# Designing a nanobody against an FHA domain-containing protein

The target is an FHA domain-containing protein from Chloroflexota.

Target sequence, possibly a single domain of the protein: MSKSNGEISITFMSGPRDGEKIPFDQPGRGKERIITIGRRETCDIHLGSDNQVSRLHARLGCESVEVTASESVTSPYMLQFWLEDGGSRNGTFIEKNPEPIKQRITLRPGTLFRIGRTWLRLDVPLTFDS

Starting nanobody, numbered sequentially along the chain: QVQLVESGGGLVQAGGSLRLSCAVSGRTFSLNAYGWFRQAPGKEREFVAGIRWSGGSTYVADSAKGRFTISRDNAKNSVYLQMDSLKPEDTALYYCAATFGGSDPRSQPDGFWAYWGQGTQVTVSS

Predicted starting complex, target first:
């Protein structure tokens, strides 16, 4: 009945959960999904055992936006991603950047980011199917 | 997803040399830096040397400067620590570590290093 094609996922890239994937459905066209990350049990990505993680540490957004410029794509909608620190005590870090992110930043699929003791990767399937 | 296996430890006389190896396997394409750490009995683990994937920049702790050299062999997917002029104070369990972070590996907080090996013992006798 339901298909898992086109799912976005967050992959654990370190620690005891290394290799675990948590899947999320893509937002509907023109819609947005927000993935919460933190120590609180109600977060979509629950890092409850990591005392370096704040309760509502970070948010990852996925937005389906209309492409108005180029004819190079087969779908008029593309996914855009952003990452934002939630006022955490220890900060949210991306790959090579030594400083914690200070504002919402655009993420590209495959980007690694660190929250406390956990490295995570944003994964998006390579599909042109609408 | 990544495994690090150290080798090359052993017993050596003061003034001697050892070469430690770290064999890296698994999904390594996103790793940006490797490091060597050591932990002597009763002491905290400390950074010894680091090397970046891109460009090959190296970093060596003050206690090891001029005596230890870190290098890599991309074909063998390995990282090495050449230790010369060894002192009894260098006696420790030596760990290889790897990270997705790309900055200066010397002063990074806990959790920056994504993968750790099990360690190889180096014992320097007087």
């Amino acid at each position: 009945m339901s298909k898992s094609n086109g799912e976005i996922s967050i992959t654990f890239m370190s620690g005891p959960r290394d290799g675990e994937k948590i899947p999320f459905d893509q937002p509907g066209r023109g819609k947005e999904r927000i993935i919460t990350i933190g120590r609180r049990e109600t977060c979509d990505i629950h890092l409850g055992s990591d005392n370096q993680v704040s309760r509502l540490h970070a948010r990852l957004g996925c937005e389906s936006v209309e492409v108005t410029a180029s004819e190079s794509v087969t779908s008029p909608y593309m996914l855009q991603f952003w990452l934002e620190d939630g006022g955490s005590r220890n900060g949210t870090f991306i790959e090579k950047n030594p400083e914690p992110i200070k504002q919402r930043i655009t993420l590209r699929p495959g980007t690694l980011f660190r929250i406390g003791r956990t490295w995570l990767r944003l994964d998006v399937p390579l599909t042109f199917d609408s | 997803q990544v495994q690090l296996v150290e080798s090359g430890g052993g017993l050596v006389q003061a003034g001697g040399s050892l070469r430690l190896s770290c064999a890296v396997s698994g999904r390594t394409f996103s790793l940006n830096a490797y490091g060597w750490f050591r932990q002597a009995p009763g002491k905290e683990r400390e950074f010894v040397a680091g090397i970046r994937w891109s460009g090959g920049s190296t970093y060596v702790a003050d206690s090891a400067k001029g005596r230890f050299t870190i290098s890599r062999d991309n074909a063998k997917n390995s990282v090495y620590l050449q230790m010369d002029s060894l002192k009894p104070e260098d006696t420790a369990l030596y760990y290889c570590a790897a990270t997705f972070g790309g900055s200066d590996p010397r002063s990074q907080p806990d959790g920056f290093w994504a993968y750790w090996g099990q360690g190889t013992q180096v014992t320097v006798s007087s």

Every structure described here, like every rise or fall in affinity, is computed rather than measured.

## 1. What does P109Q do in CDR3?

Prediction: With P109Q, predicted affinity rises. The binder's Pro109 only brushes target Arg114, and glutamine finds no lasting partner. Elsewhere, binder Phe100 gains a backbone-to-backbone hydrogen bond with target Lys96, while binder Ser103 stops packing against target Pro98. Removing proline's rigid ring may let the loop settle differently. P109Q joins the working design.

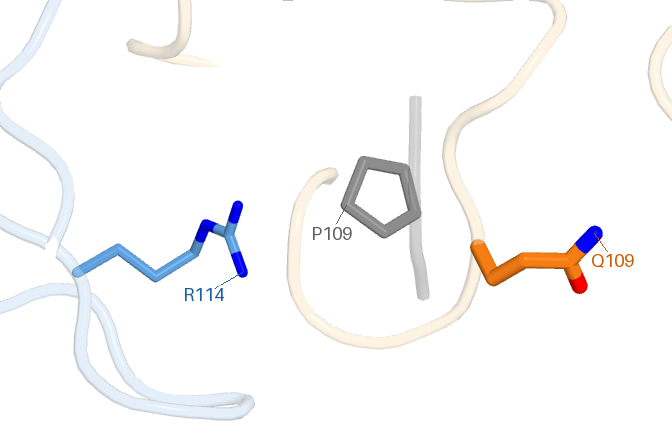
P109Q beside target Arg114, with the old side chain in gray, the new one in orange and the target in blue. Throughout, dashed lines are the polar contacts of just the one model drawn; only those that persist from model to model count as bonds in the text.

## 2. What happens when R52E reverses a charge in CDR2?

Prediction: Predicted affinity falls with R52E. Neither arginine nor glutamate holds a contact with the target, so the effect seems indirect. Binder Gln1 gains packing against target Asp18, but the binder loses its hydrogen bonds from Phe100 and Ser103 to the backbone of target Lys96 and Pro98, respectively. Arg52 stays.

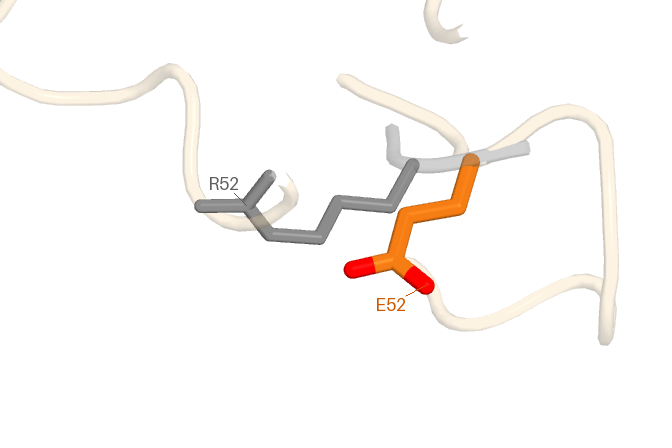
R52E, with no target residue near enough to be drawn.

## 3. What does a methyl group, G101A, change?

Prediction: G101A makes predicted affinity fall sharply. Gly101, in CDR3, lightly touches target Lys96 and Trp119. With alanine there, the nanobody has no reliable placement on the target. Such faint original contacts do not explain so large a loss, and the substitution is dropped.

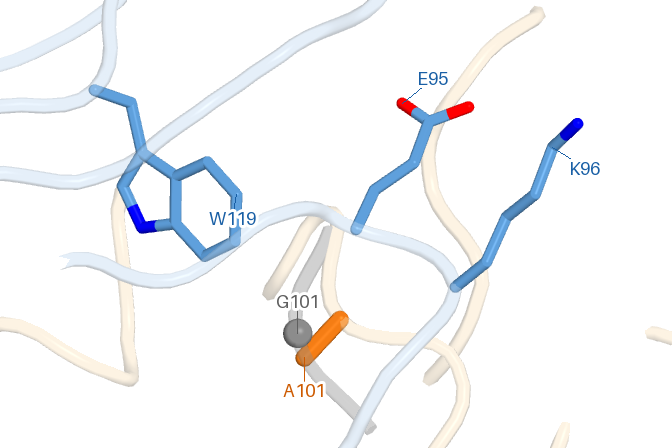
G101A near target Glu95, Lys96 and Trp119.

## 4. How does G111V affect the design?

Prediction: Predicted affinity falls steeply with G111V. The backbone of Gly111, in CDR3, hydrogen-bonds to target Trp119, whereas the valine design yields no trustworthy complex. Glycine fits tight spaces and allows backbone angles that other residues resist, and either property may be needed to position this bond. Gly111 is kept.

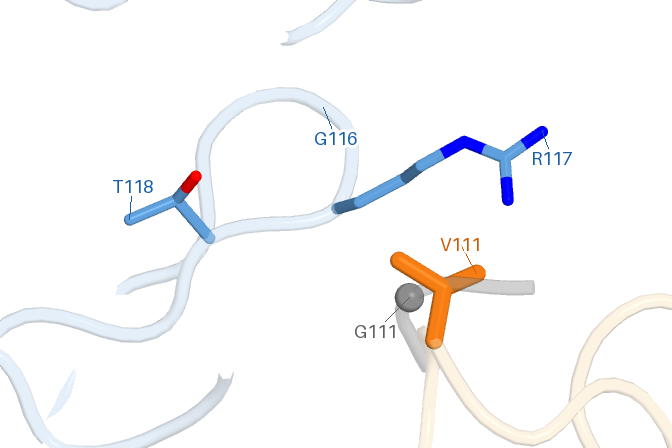
G111V beside target Gly116, Arg117 and Thr118.

## 5. What do S30K and T99Y do together?

Prediction: The pair brings a large fall in predicted affinity. Ser30 in CDR1 grazes target Glu95, Lys96 and Leu112, and Thr99 in CDR3 grazes target Trp119. Both replacements are much bigger and might crowd the interface, but their contacts are uncertain and neither can be blamed alone. Both are discarded.

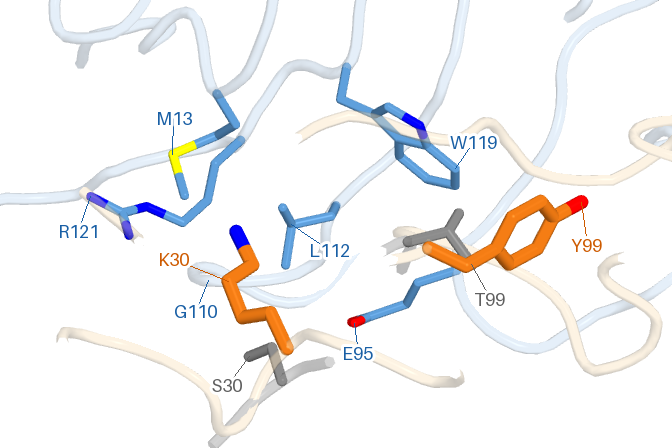
S30K and T99Y laid onto the working design's pose, near target Met13, Glu95, Leu112 and Trp119.

## 6. What about an aromatic side chain, G111W?

Prediction: With G111W, predicted affinity falls far below that of the working design. Glycine's backbone bond to target Trp119 gives way to an uncertain binding arrangement. Tryptophan offers plenty of surface to bury, but that probably counts for little if the loop cannot keep its shape. The working design is unchanged.

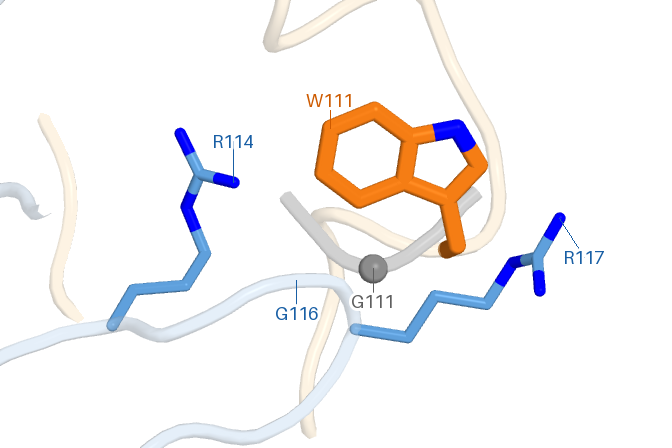
G111W near target Arg114, Gly116 and Arg117.

## 7. How do neighboring isoleucines, G111I and F112I, fare?

Prediction: Predicted affinity falls heavily. Both original CDR3 residues hydrogen-bond to target Trp119 through their backbones, and the new design cannot be placed with confidence. Isoleucine branches close to the main chain and restricts its angles, which could disturb these bonds. The share due to F112I is unknown, and neither substitution is retained.

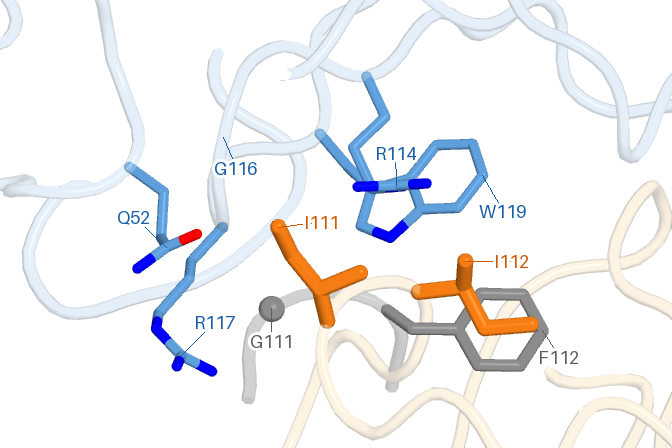
G111I and F112I with target Gln52, Arg114, Arg117 and Trp119.

## 8. What comes of pairing G102D with G111S?

Prediction: The result is a steep fall in predicted affinity. In CDR3, Gly102 skims the target loop of Lys96, Asn97 and Pro98, while Gly111 bonds to target Trp119. No dependable complex emerges once both are replaced. Lost flexibility at either site could be responsible, as could the new charge. Both glycines stay.

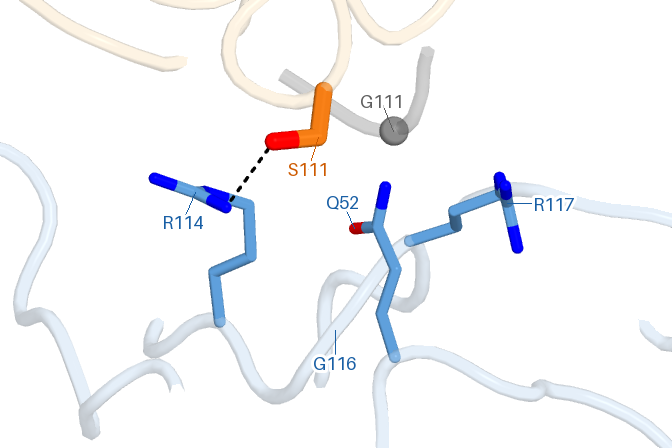
G111S near target Gln52, Arg114, Gly116 and Arg117.

## 9. What does S30T do in CDR1?

Prediction: Predicted affinity falls with S30T. Serine makes glancing contact with target Glu95, Lys96 and Leu112, while threonine, with its extra methyl group, rests against that leucine. This looks like a reasonable hydrophobic match, so the contacts do not account for the decline. Ser30 remains.

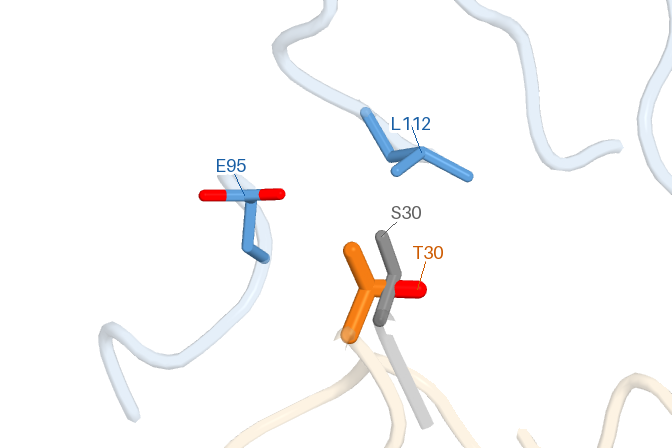
S30T beside target Glu95 and Leu112.

## 10. How does CDR3 respond to A114P?

Prediction: A114P causes a sharp fall in predicted affinity. The binder's Ala114 lies against target Trp119, but the proline design has no convincing fit. Proline locks a backbone angle and removes the amide hydrogen, so it may distort this end of the loop. Alanine is retained.

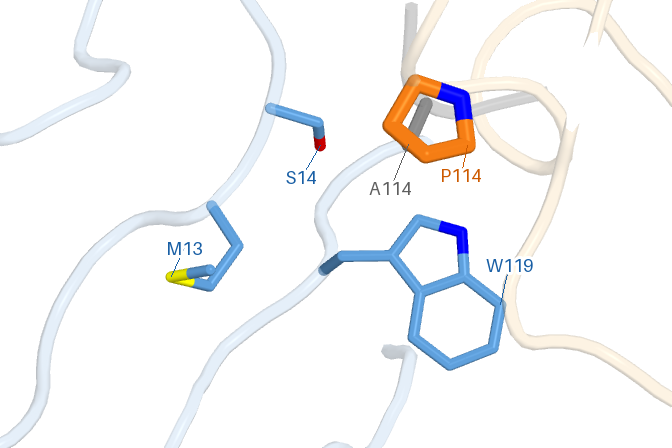
A114P near target Met13, Ser14 and Trp119.

## 11. What is the effect of F100L with G111R?

Prediction: Predicted affinity falls a long way. Phe100 in CDR3 covers a hydrophobic patch formed by target Met13, Leu112 and Trp119, and binder Gly111 bonds to the same tryptophan. The new contacts cannot be assigned. Leucine may cover the patch less fully, but replacing Gly111 could explain the loss by itself. The pair is set aside.

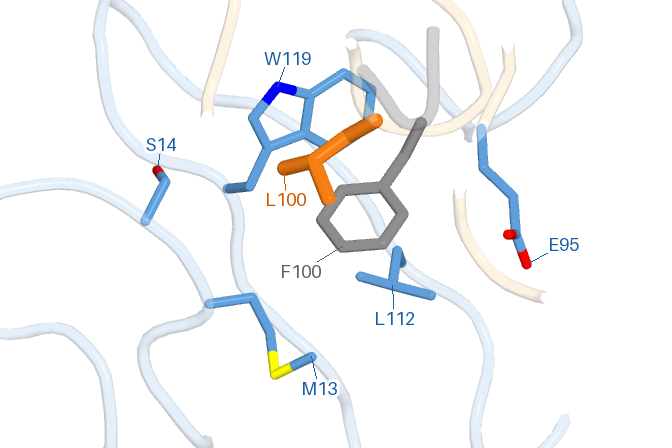
F100L laid onto the working design's pose, among target Met13, Leu112 and Trp119.

## 12. What do F100V and G102D change?

Prediction: Together they make predicted affinity fall markedly. Binder Phe100 supplies hydrophobic packing and a backbone bond to target Lys96, and binder Gly102 lies lightly against the same target loop. The altered nanobody finds no clear position. Valine may be too short to replace the ring, or aspartate may fit poorly, and this design cannot separate the two. Neither goes forward.

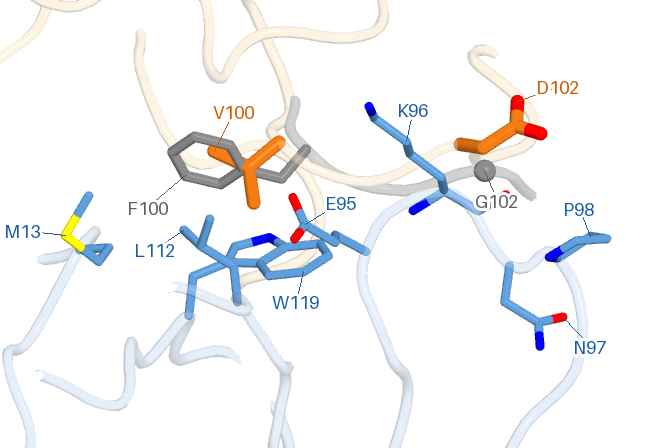
F100V and G102D laid onto the working design's pose, near target Met13, Lys96, Pro98, Leu112 and Trp119.

## 13. What happens when Y115F removes a hydroxyl?

Prediction: Predicted affinity falls sharply with Y115F. Tyr115 in CDR3 hydrogen-bonds to the backbone of target Met13. Phenylalanine keeps the ring but cannot make a side-chain hydrogen bond, and the modelled complex becomes unreliable. Since only the hydroxyl differs, it is likely an important anchor. Tyr115 stays.

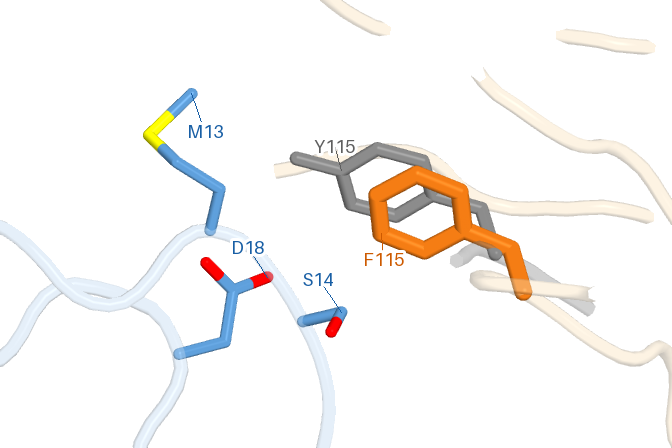
Y115F beside target Met13, Ser14 and Asp18.

## 14. What does G111I do alone?

Prediction: G111I produces a large fall in predicted affinity. Where glycine offers its backbone to target Trp119, isoleucine leaves the nanobody without a credible binding mode. This substitution is therefore enough for a loss like that in design 7, which leaves the effect of F112I open. The working design keeps glycine.

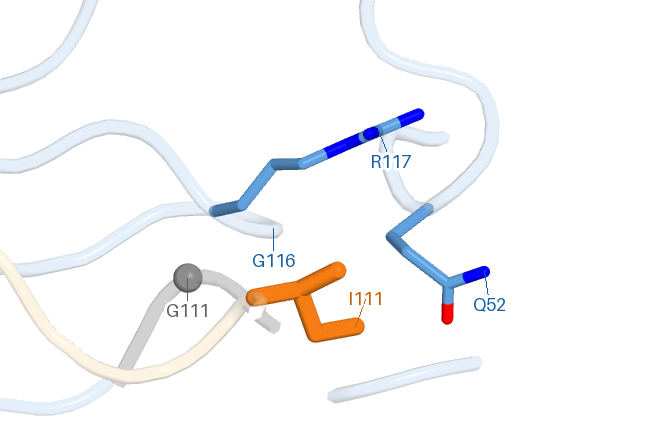
G111I near target Gln52, Gly116 and Arg117.

## 15. How do S103L and R106Y fare in CDR3?

Prediction: Predicted affinity falls steeply for this pair. Binder Ser103 hydrogen-bonds to the backbone of target Pro98, while binder Arg106 has no persistent target partner. Leucine cannot replace serine's hydroxyl, which is one plausible cause, but the new interface is too uncertain to rule out a role for tyrosine. Both are left out.

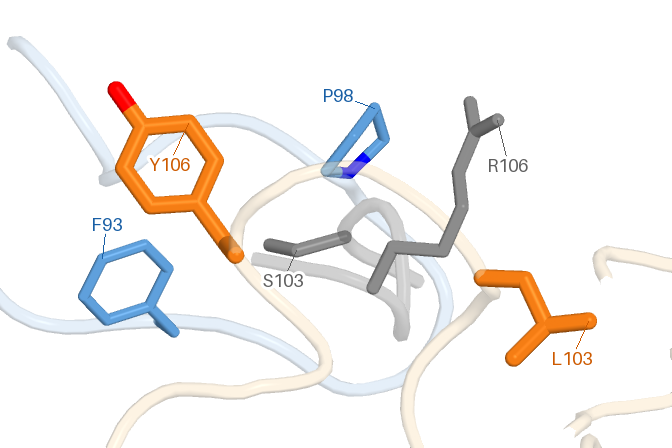
S103L and R106Y laid onto the working design's pose, with target Phe93 and Pro98.

## 16. What does a larger ring, F100W, do?

Prediction: With F100W, predicted affinity falls greatly. Phenylalanine nestles against target Met13, Leu112 and Trp119, whereas tryptophan gives no well-defined complex. Alongside the paired leucine and valine designs, this suggests that the site depends on phenylalanine's particular shape as well as its hydrophobicity. Phe100 is kept.

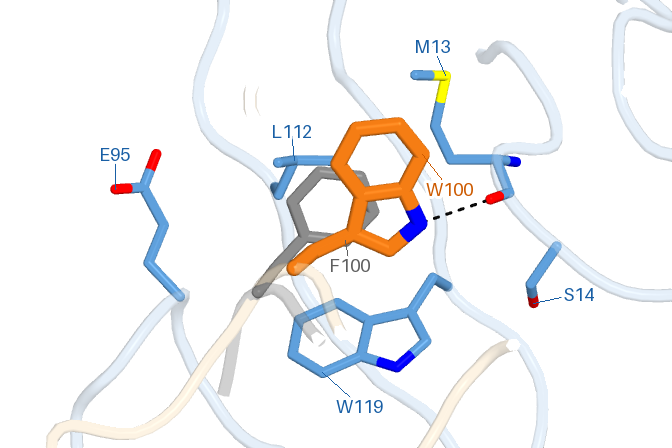
F100W among target Met13, Ser14, Glu95, Leu112 and Trp119.

## 17. What follows from T99V with G111S?

Prediction: A large fall in predicted affinity follows. Binder Thr99 just reaches target Trp119 and binder Gly111 bonds to it, but the replacements cannot be reliably located on the target. Valine is close to threonine in shape, and every design replacing Gly111 has fared badly, so G111S is the likelier cause, though it is not isolated. Neither is adopted.

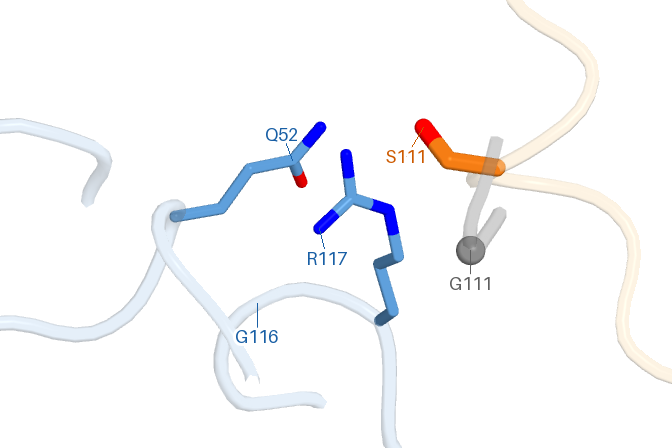
G111S laid onto the working design's pose, near target Gln52, Gly116 and Arg117.

## 18. What do G55T and G101F do together?

Prediction: Predicted affinity rises sharply. Position 55, in CDR2, makes no stable target contact before or after. In CDR3, where Gly101 only brushes target Lys96 and Trp119, Phe101 presses against both, and against target Glu95 and Leu112.

The nanobody also shifts. Its Gln108 now hydrogen-bonds to the backbone of target Lys96 and leans on target Pro98. Binder Asn32 loses its packing against that lysine, binder Phe100 its backbone bond to it, and binder Ser103 its bond to the proline. Framework Arg45 comes close to target Arg117, a possible repulsion.

The new ring plausibly drives the gain by burying more hydrophobic surface, although no design separates it from G55T. Given design 3, giving up Gly101 may carry a cost that a ring can repay and a methyl group cannot. Both substitutions enter the working design.

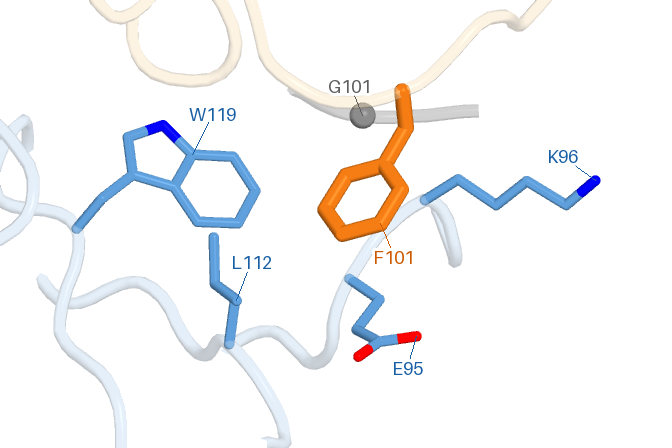
G101F with the old binder laid onto the new pose, among target Glu95, Lys96, Leu112 and Trp119.

## What does this target want from a binder?

The best design combines G55T, G101F and P109Q. Its predicted affinity is far above that of the starting nanobody, and its interface is modelled with moderate confidence.

Final sequence: QVQLVESGGGLVQAGGSLRLSCAVSGRTFSLNAYGWFRQAPGKEREFVAGIRWSTGSTYVADSAKGRFTISRDNAKNSVYLQMDSLKPEDTALYYCAATFFGSDPRSQQDGFWAYWGQGTQVTVSS

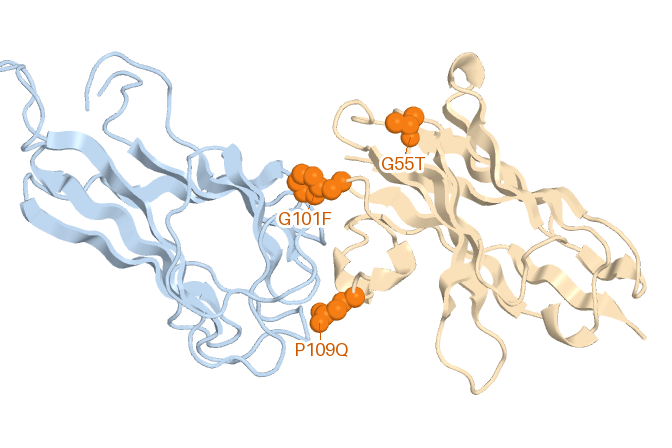
The whole final complex, with the target in pale blue, the binder in pale orange and the side chains that differ from the start as orange spheres.

The predictions favor an interface carried by CDR3 and centered on target Trp119. Phenylalanines at binder positions 100 and 101 cover this tryptophan and target Leu112, with the first also reaching target Met13. Binder Gly111 and Phe112 hydrogen-bond to the tryptophan through their backbones, and Phe112 also packs against it and target Lys96.

Polar side chains surround this core. Binder Tyr115 bonds to target Asp18 and the Met13 backbone, and appears to need its hydroxyl. Binder Gln109 rests on target Phe93 in the final pose. Binder Asp110 forms a salt bridge with target Arg117, and binder Gln108 bonds to the target's Lys96 backbone, though neither position is tested by substitution.

In the binder, the predictions argue against replacing Gly111, resizing Phe100 or removing the hydroxyl of Tyr115. They also disfavor alanine at 101, proline at 114 and, less strongly, glutamate at 52 and threonine at 30. What they favor is broader aromatic coverage of the target's hydrophobic patch, with the backbone bonds to its Trp119 left intact.